An antibody Fv against peptidase M15A from Synergistota

The binder covered a patch of peptidase M15A from Synergistota made up of two helical stretches bearing charged side chains, a cysteine-rich loop, and neighbouring loop and strand residues. Every structure and binding outcome here was computed, and none was measured in an experiment.

Target sequence: MPINDIRLSPHFKLKEFQCRCCGTVKIHPMLLEALERLRELWGNPIVITSGYRCANHNREVGGAKESRHMKGFAVDVVCIASEQARVSKLAREAGFDQAIPYGVRNFIHLGVWPKD

Starting Fv: VH: EVQLQESGPSLVKPSQTLSLTCSVTGDSITSDSWSWIRKFPGNKLEYMGYISKNGGTRYHPSLKSRISITRDTSKNQYYLQLNSVTTEDTATYYCASKDLDVWGAGTTVTVSS VL: DIVLTQSPATLSVTPGDSVSLSCRASQSDIKLLHWYQQKSHESPRLLIKYVSLSMSGIPSRFSGSGSGTDFTLSINSVETEDFGMYFCQQDRMSPTTFGGGTKLEIK

Predicted complex (target, then binder):
Amino acid sequence: MPINDIRLSPHFKLKEFQCRCCGTVKIHPMLLEALERLRELWGNPIVITSGYRCANHNREVGGAKESRHMKGFAVDVVCIASEQARVSKLAREAGFDQAIPYGVRNFIHLGVWPKD
Amino acid sequence: EVQLQESGPSLVKPSQTLSLTCSVTGDSITSDSWSWIRKFPGNKLEYMGYISKNGGTRYHPSLKSRISITRDTSKNQYYLQLNSVTTEDTATYYCASKDLDVWGAGTTVTVSS
Amino acid sequence: DIVLTQSPATLSVTPGDSVSLSCRASQSDIKLLHWYQQKSHESPRLLIKYVSLSMSGIPSRFSGSGSGTDFTLSINSVETEDFGMYFCQQDRMSPTTFGGGTKLEIK
């Protein structure tokens, strides 16, 4: 059985969040809960292009030093440009405090900020 | 419009270093990440590695001991060096954006005595 | 490494035929699977990202589908300009890998 082939919730497995360079993974429960709510509100399958990033991978892709991806607080998800405004609104309703659309690259960065 | 063009020798002798240049026009090389790909005889493609926006590099594990990707932002160029080549390094070499949505025209390099 | 196996190696067709090109992955749930076209004397061209997302400017006769380990590029009514090589590529795990290609040629 592949590493991280573990179902976390109705629509997501742990491996969908793993670092693409090394396979290590962190995911905060608040992120997973917000993603499940977004899945229900949007109604479309969510494809994660980037989840957890280890320090090495985050540096190599030009990520911010304090990137939420390094904490398990963020995902990038596939979204065509024409839907990005609607999905950003749904994401905030779902509990994300960060929804940054990247129109021509067809993805949205979604982040949570757990208190404490 | 972003355009990429490879340049360098078409023939390299075994044990020498293969050095190629990619010239980028229509965008600054610091605004994206840039890669090198090669296609062997027989149509096999290999993603050799990339240089990121911030200058960090990632290399294919099989090449890590012999490959170097660098850039010169003042010339808007990035480079491939592949050390200690053998005839198995004969291929068409392409520069491309990291996500492979923009490609250069390719340059064929033969490694032969 | 994730291995991508494309089949058939060569597919000979007449313009107007509809065809399907197969890509099989050594691991399931890839989802970050992309398709490229390379015509003679040209560089590769990105057709499809993320299994089924068509790039801007790609003719509607091209479509992608699949799940698990099995992925398909479909071409409805092949045109003479479609002959060439087709490659799948995965970006789920490093290193990024390509399939061995399918040559689409005139019968």
């Amino acid at each position: 059985m592949p590493i991280n082939d573990i179902r976390l919730s109705p629509h997501f497995k742990l491996k969908e969040f793993q670092c693409r360079c090394c396979g290590t993974v962190k995911i905060h429960p608040m992120l997973l809960e917000a993603l499940e709510r977004l899945r229900e509100l949007w109604g479309n399958p969510i494809v994660i292009t980037s989840g957890y990033r280890c320090a090495n991978h985050n540096r190599e892709v030009g990520g911010a030093k304090e990137s939420r991806h390094m904490k398990g607080f963020a995902v990038d998800v596939v979204c065509i440009a024409s839907e990005q405004a609607r999905v950003s609104k749904l994401a905030r309703e779902a509990g994300f405090d960060q929804a940054i659309p990247y129109g021509v690259r067809n993805f949205i960065h979604l982040g949570v900020w757990p208190k404490d | 419009e972003v355009q990429l063009q490879e340049s360098g020798p078409s023939l390299v002798k075994p044990s020498q270093t293969l050095s190629l240049t990619c010239s980028v026009t229509g965008d600054s090389i610091t605004s994206d990440s840039w890669s090198w790909i090669r296609k062997f005889p027989g149509n096999k493609l290999e993603y050799m590695g990339y240089i990121s926006k911030n200058g960090g590099t990632r290399y294919h594990p099989s090449l890590k001991s012999r490959i170097s990707i660098t850039r010169d932002t003042s010339k808007n160029q990035y480079y491939l060096q592949l050390n200690s080549v053998t005839t198995e390094d004969t291929a068409t070499y392409y520069c491309a954006s990291k996500d492979l949505d923009v490609w250069g025209a390719g340059t064929t390099v033969t490694v032969s005595s | 490494d994730i291995v991508l196996t494309q089949s058939p190696a060569t597919l000979s067709v007449t313009p107007g035929d509809s065809v399907s090109l197969s890509c099989r992955a050594s691991q399931s749930d890839i989802k970050l699977l992309h398709w490229y076209q390379q015509k003679s004397h040209e560089s590769p061209r990105l057709l499809i990202k993320y299994v089924s997302l068509s790039m801007s400017g790609i003719p509607s006769r091209f479509s992608g589908s699949g799940s698990g380990t099995d992925f398909t590029l479909s071409i409805n009514s092949v045109e003479t300009e479609d002959f060439g090589m087709y490659f799948c590529q995965q970006d789920r795990m490093s290193p990024t890998t390509f399939g061995g290609g399918t040559k689409l040629e005139i019968k």

The prefixes H: and L: mark the binder's heavy and light chains, and unprefixed residues belong to the target. Numbering runs sequentially along each chain. Each candidate was made from, and compared with, the incumbent, the best design up to that point.

1. L:L32Y, in CDR-L1, was predicted to weaken binding greatly. The leucine had rested against Thr49, whereas the tyrosine variant could not be placed on the target with confidence. The larger ring may not have fitted, but there were no reliable contacts to confirm this. The starting design remained the incumbent.

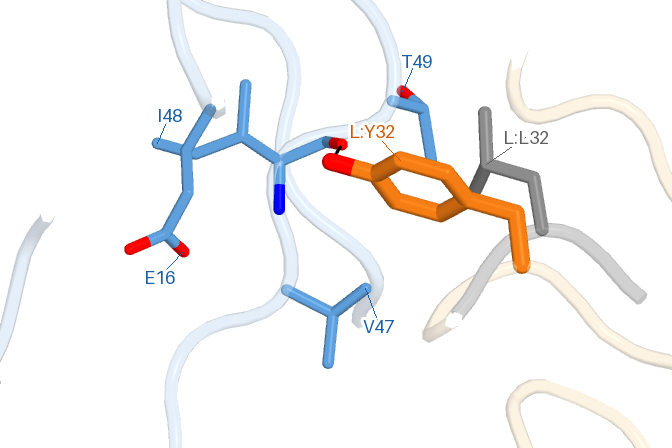
L:L32Y near Glu16, Val47, Ile48 and Thr49, with the old side chain gray, the new one orange and target residues blue. Dashes in these pictures mark polar contacts in a single prediction; a bond that most other predictions lack is treated as absent in the text.

2. H:S52G, in CDR-H2, gave a predicted gain and became the incumbent. Serine had lain against Glu60 and hydrogen-bonded to its backbone. Glycine hardly reached that residue, but H:Lys53 now formed a backbone-to-backbone hydrogen bond with it, and H:Asn54 settled against Arg59. Removing the side chain may have let the loop fit the target helix better, outweighing losses such as the salt bridge from L:Asp29 to Lys15.

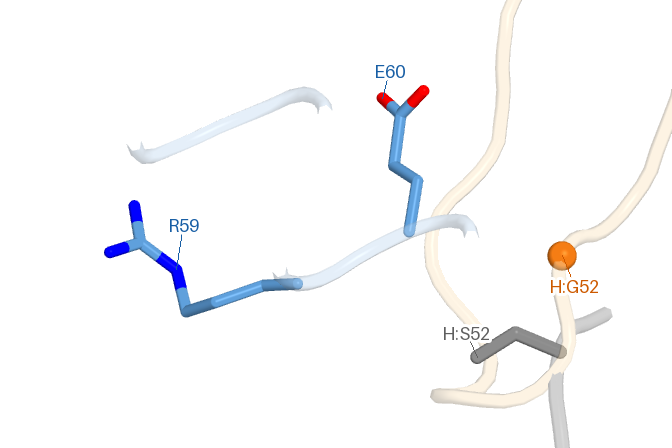
H:S52G beside Arg59 and Glu60.

3. Combining H:G52D with L:K31E brought a large predicted loss. H:Gly52 had sat near Glu60, and L:Lys31 had formed a salt bridge with Glu16; the mutant had no dependable bound structure. Each mutation would put a negative charge near a target glutamate, so repulsion is plausible, though neither can be blamed individually.

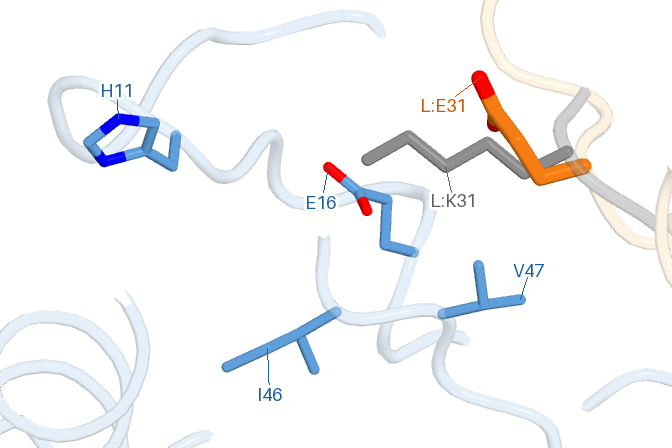
L:K31E with His11, Glu16, Ile46 and Val47.

4. With H:R58L, in CDR-H2, predicted affinity was lower. Arginine had done two jobs, lying against Cys21 and forming a salt bridge with Glu60. The shorter, uncharged leucine only grazed both, and the H:Lys53 backbone bond to Glu60 also disappeared. Reach and positive charge both seemed useful here.

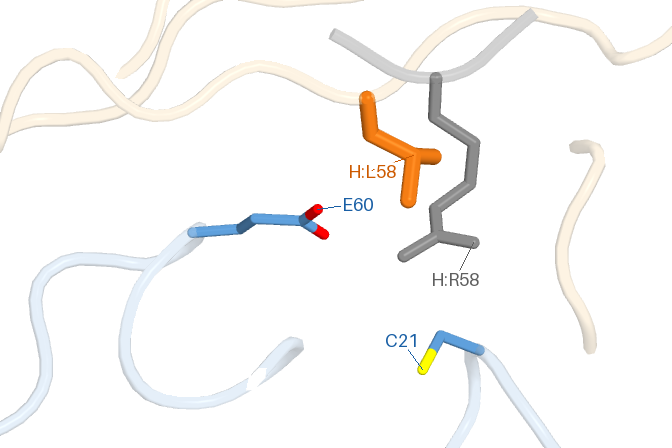
H:R58L beside Cys21 and Glu60.

5. H:S33I in CDR-H1, paired with L:L53G in CDR-L2, left predicted binding about the same, and neither was kept. Isoleucine packed against Val61, where serine had merely brushed Glu60, while glycine gave up the leucine's faint contacts with Val78 and Ile80. A gain may have cancelled a loss, or both mutations may have mattered little.

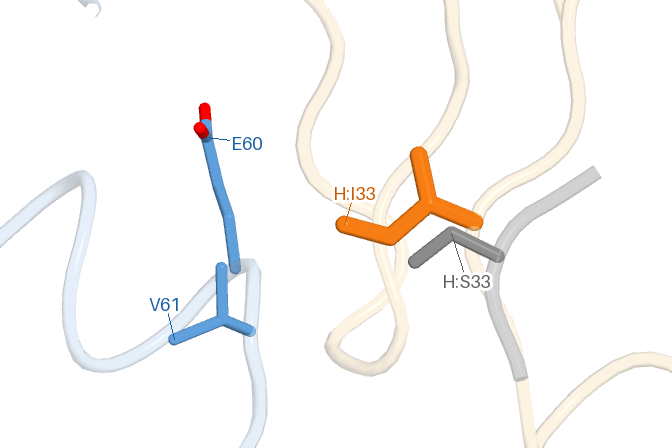
H:S33I next to Glu60 and Val61.

6. L:S28A, in CDR-L1, made no appreciable difference to predicted affinity, so serine stayed. Both residues hydrogen-bonded to Lys15 through a backbone contact, which probably explains why the serine hydroxyl was dispensable.

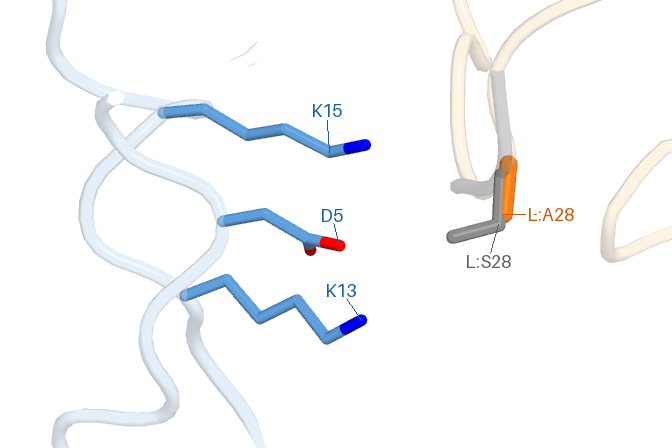
L:S28A with Asp5, Lys13 and Lys15.

7. Next door, L:Q27M was predicted to weaken binding. Glutamine had rested on Pro2, whereas methionine lost that contact and only skimmed Lys15. Several contacts appeared elsewhere, including the salt bridge from L:Asp29 to Lys15, so the contacts do not clearly explain the result.

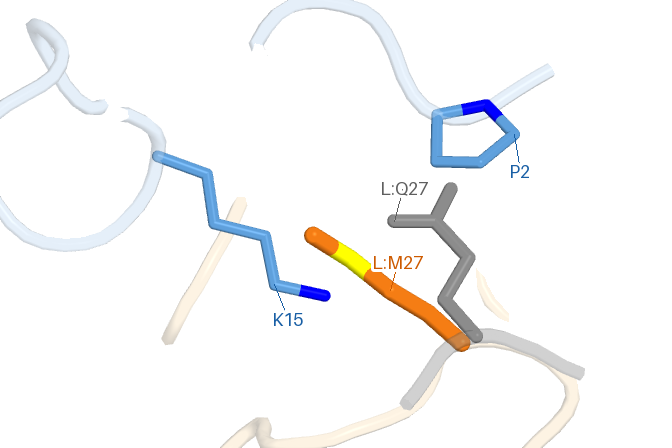
L:Q27M near Pro2 and Lys15.

8. L:Y50H, in CDR-L2, produced a predicted loss. Tyrosine had spanned Thr49 and the strand residue Val78, but histidine retained only Val78. The smaller, more polar ring probably covered this uncharged patch less well, even though L:Leu32 picked up contact with Thr49.

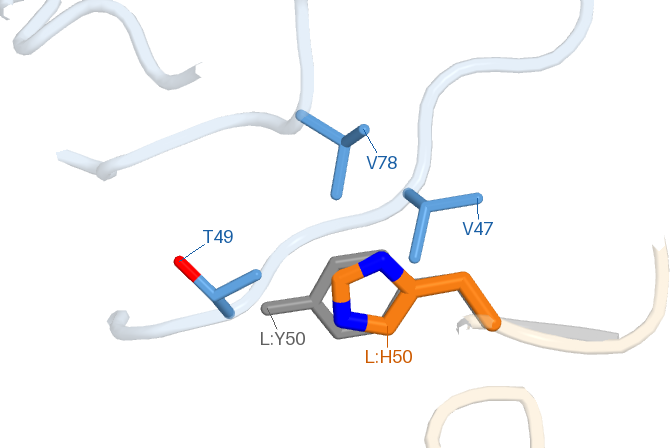
L:Y50H with Val47, Thr49 and Val78.

9. The charge reversal L:R92E, in CDR-L3, was predicted to strengthen binding and joined H:S52G in the incumbent. Arginine had made only glancing contacts, one with the likewise positive Arg20. Glutamate formed both a salt bridge and a backbone hydrogen bond with Arg20. Matching that charge is the likeliest explanation, although new salt bridges from H:Asp32 to Arg105 and from L:Asp29 to Lys15 may have contributed.

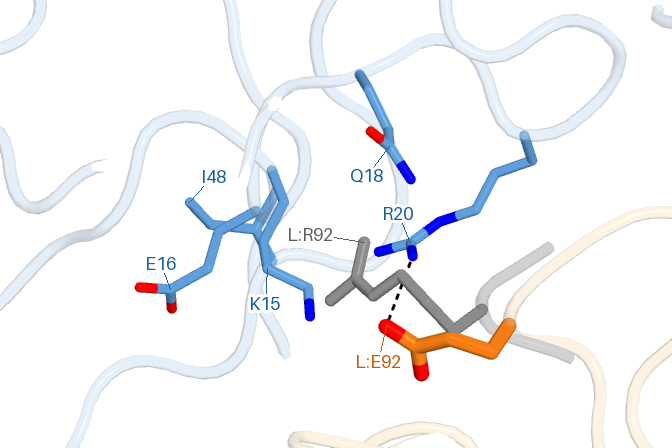
L:R92E among Lys15, Glu16, Gln18, Arg20 and Ile48.

10. Predicted affinity was higher with H:S33L and L:M93L together, and both were carried forward. H:Leu33 packed against Val61, in place of serine's faint touch on Glu60, while H:Lys53 also met Val61 and recovered its backbone bond to Glu60. In CDR-L3, methionine had contacted Gln18, Arg20 and Cys22, and leucine kept only Arg20. Covering the hydrophobic Val61 may have outweighed salt bridges lost elsewhere, but this candidate alone could not divide the credit.

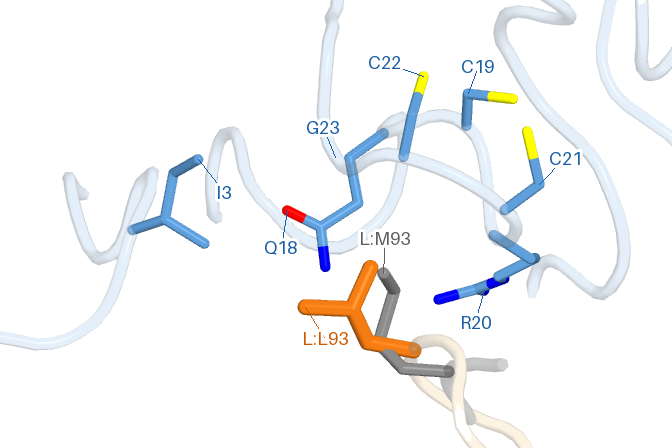
L:M93L beside the target loop from Gln18 to Gly23.

11. H:T57V, in CDR-H2, left predicted affinity essentially unchanged and was not adopted. Threonine and the similarly sized valine both scarcely reached Glu60, suggesting that the hydroxyl did little at the interface.

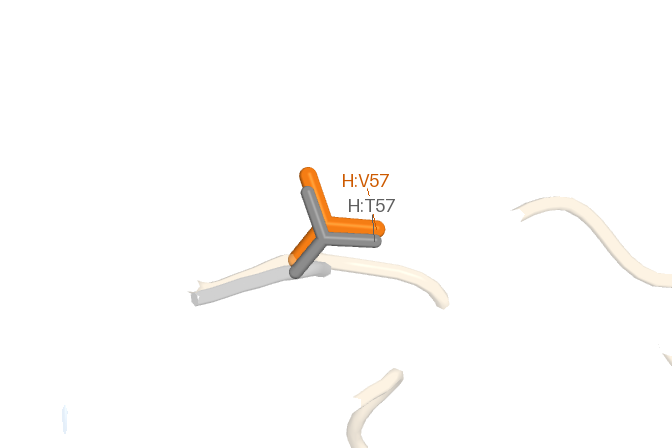
H:T57V, with no target residue close enough to be drawn.

12. A predicted loss followed H:Y50E, also in CDR-H2. Tyrosine had packed against Glu60 and hydrogen-bonded to it. Glutamate kept the packing but replaced the hydrogen bond with a close, presumably repulsive, pair of negative charges. L:Glu92 also lost its bonds to Arg20, although L:Asp91 gained a salt bridge there.

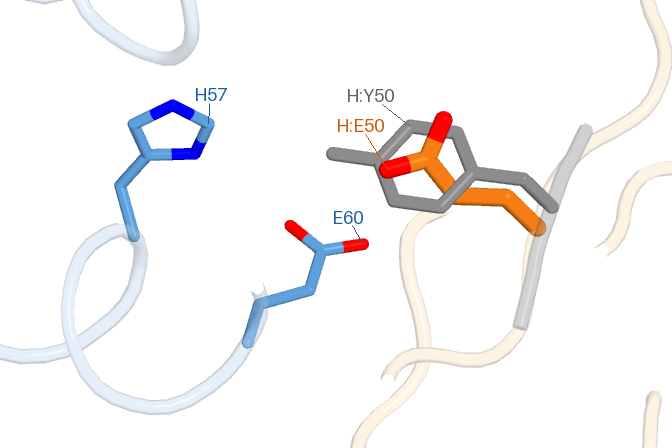
H:Y50E near His57 and Glu60.

13. L:L93Y made predicted affinity much lower. Leucine had lain against Arg20, whereas tyrosine only brushed Lys15 and Gln18. Its neighbours L:Glu92 and L:Ser94 both lost their backbone hydrogen bonds with Arg20, suggesting that the bulky ring disturbed the fit of the surrounding loop.

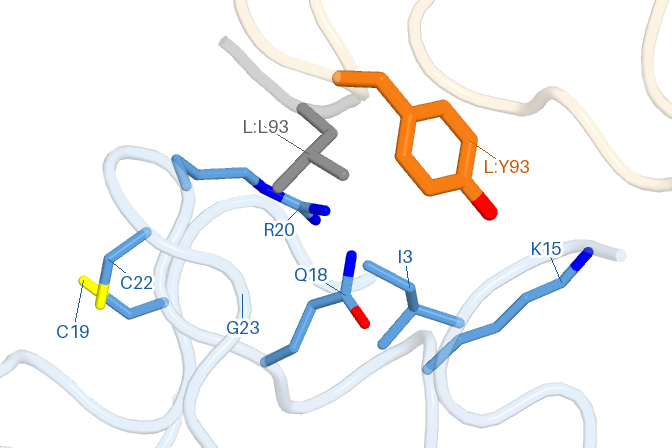
L:L93Y with Lys15, Gln18, Arg20 and nearby target residues.

14. The reversion H:L33S was predicted to weaken binding, so leucine stayed. Packing against Val61 gave way to a marginal contact with Glu60, and L:Glu92 lost its bonds to Arg20. Because L:Leu93 remained in place, this candidate isolated a contribution from H:Leu33, plausibly through its hydrophobic contact.

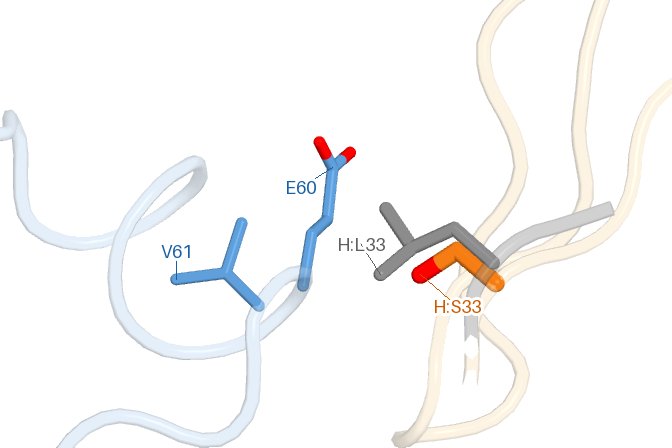
H:L33S beside Glu60 and Val61.

15. At the same position, H:L33F caused a large predicted loss. Phenylalanine kept leucine's contact with Val61 and added one with Glu60, while H:Lys53 lost its packing on Val61. The rigid ring may have crowded the site, though the contacts alone do not account for so large an effect.

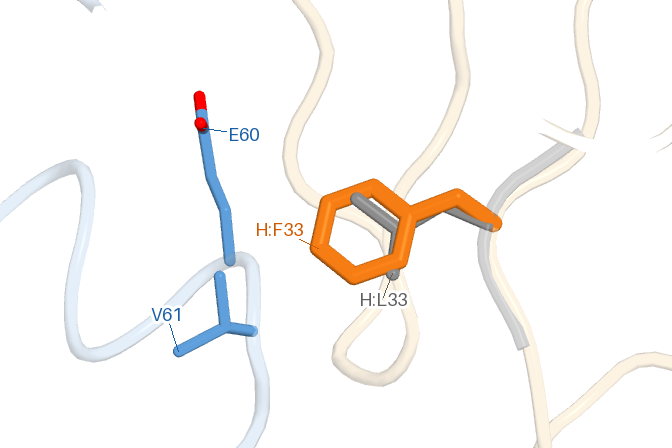
H:L33F beside Glu60 and Val61.

16. Together, H:K53N and H:T57R in CDR-H2 were predicted to weaken binding greatly. Lysine had made a backbone bond with Glu60 and packed against Val61 and Gly62. Asparagine only grazed this stretch, and H:Asn54 no longer rested on Arg59. H:Arg57, like the threonine before it, hardly met Glu60. The contacts point towards H:K53N as the cause, but the mutations were not tested separately.

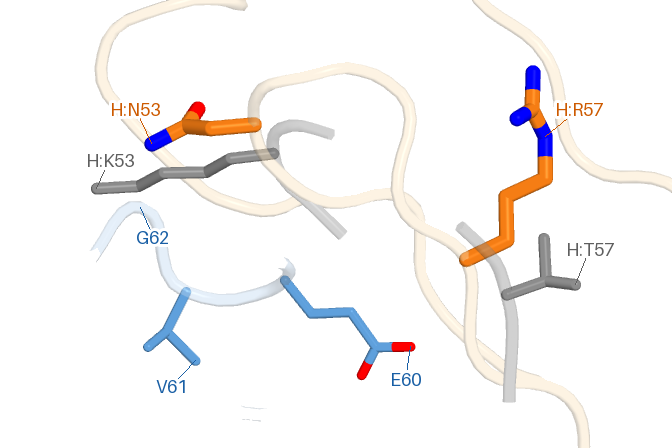
H:K53N and H:T57R with Glu60, Val61 and Gly62.

The best design overall was candidate 10, carrying H:S33L, H:S52G, L:R92E and L:M93L. Its predicted affinity was much higher than that of the starting Fv, and its interface was modelled with confidence.

Final Fv: VH: EVQLQESGPSLVKPSQTLSLTCSVTGDSITSDLWSWIRKFPGNKLEYMGYIGKNGGTRYHPSLKSRISITRDTSKNQYYLQLNSVTTEDTATYYCASKDLDVWGAGTTVTVSS VL: DIVLTQSPATLSVTPGDSVSLSCRASQSDIKLLHWYQQKSHESPRLLIKYVSLSMSGIPSRFSGSGSGTDFTLSINSVETEDFGMYFCQQDELSPTTFGGGTKLEIK

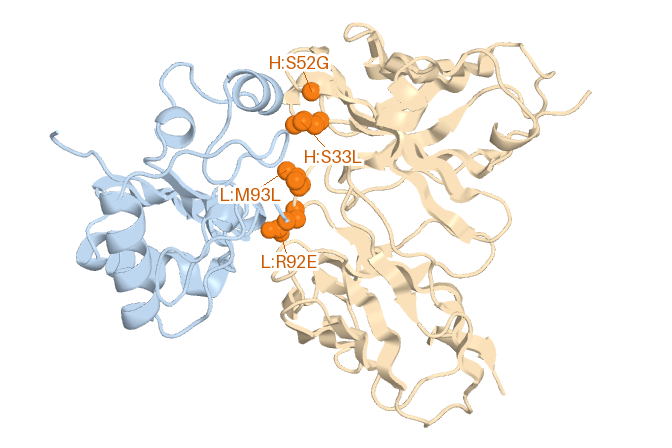
The whole final complex, with the target pale blue, the binder pale orange and side chains that differ from the start as orange spheres.

The predictions favor a binder that holds two parts of this target. Around Glu60 and Val61, they favor a hydrogen-bonding ring at H:Tyr50, a long positive side chain at H:Arg58, and glycine at H:52, with H:Lys53 bonding through its backbone. A medium-sized hydrophobic side chain suits H:33, where leucine outperformed both serine and phenylalanine. Around Arg20, they favor a negative charge at L:Glu92 and an aliphatic side chain at L:Leu93, with the backbone bond from L:Ser94 preserved. L:Tyr50 on Thr49 and Val78 and L:Gln27 on Pro2 appear worth keeping, while L:28 and H:57 tolerated conservative changes.

The predictions argue against replacing the leucines at H:33, L:32 and L:93 with aromatic rings, against placing acidic side chains beside Glu60, and against trading away the salt bridge made by H:Arg58.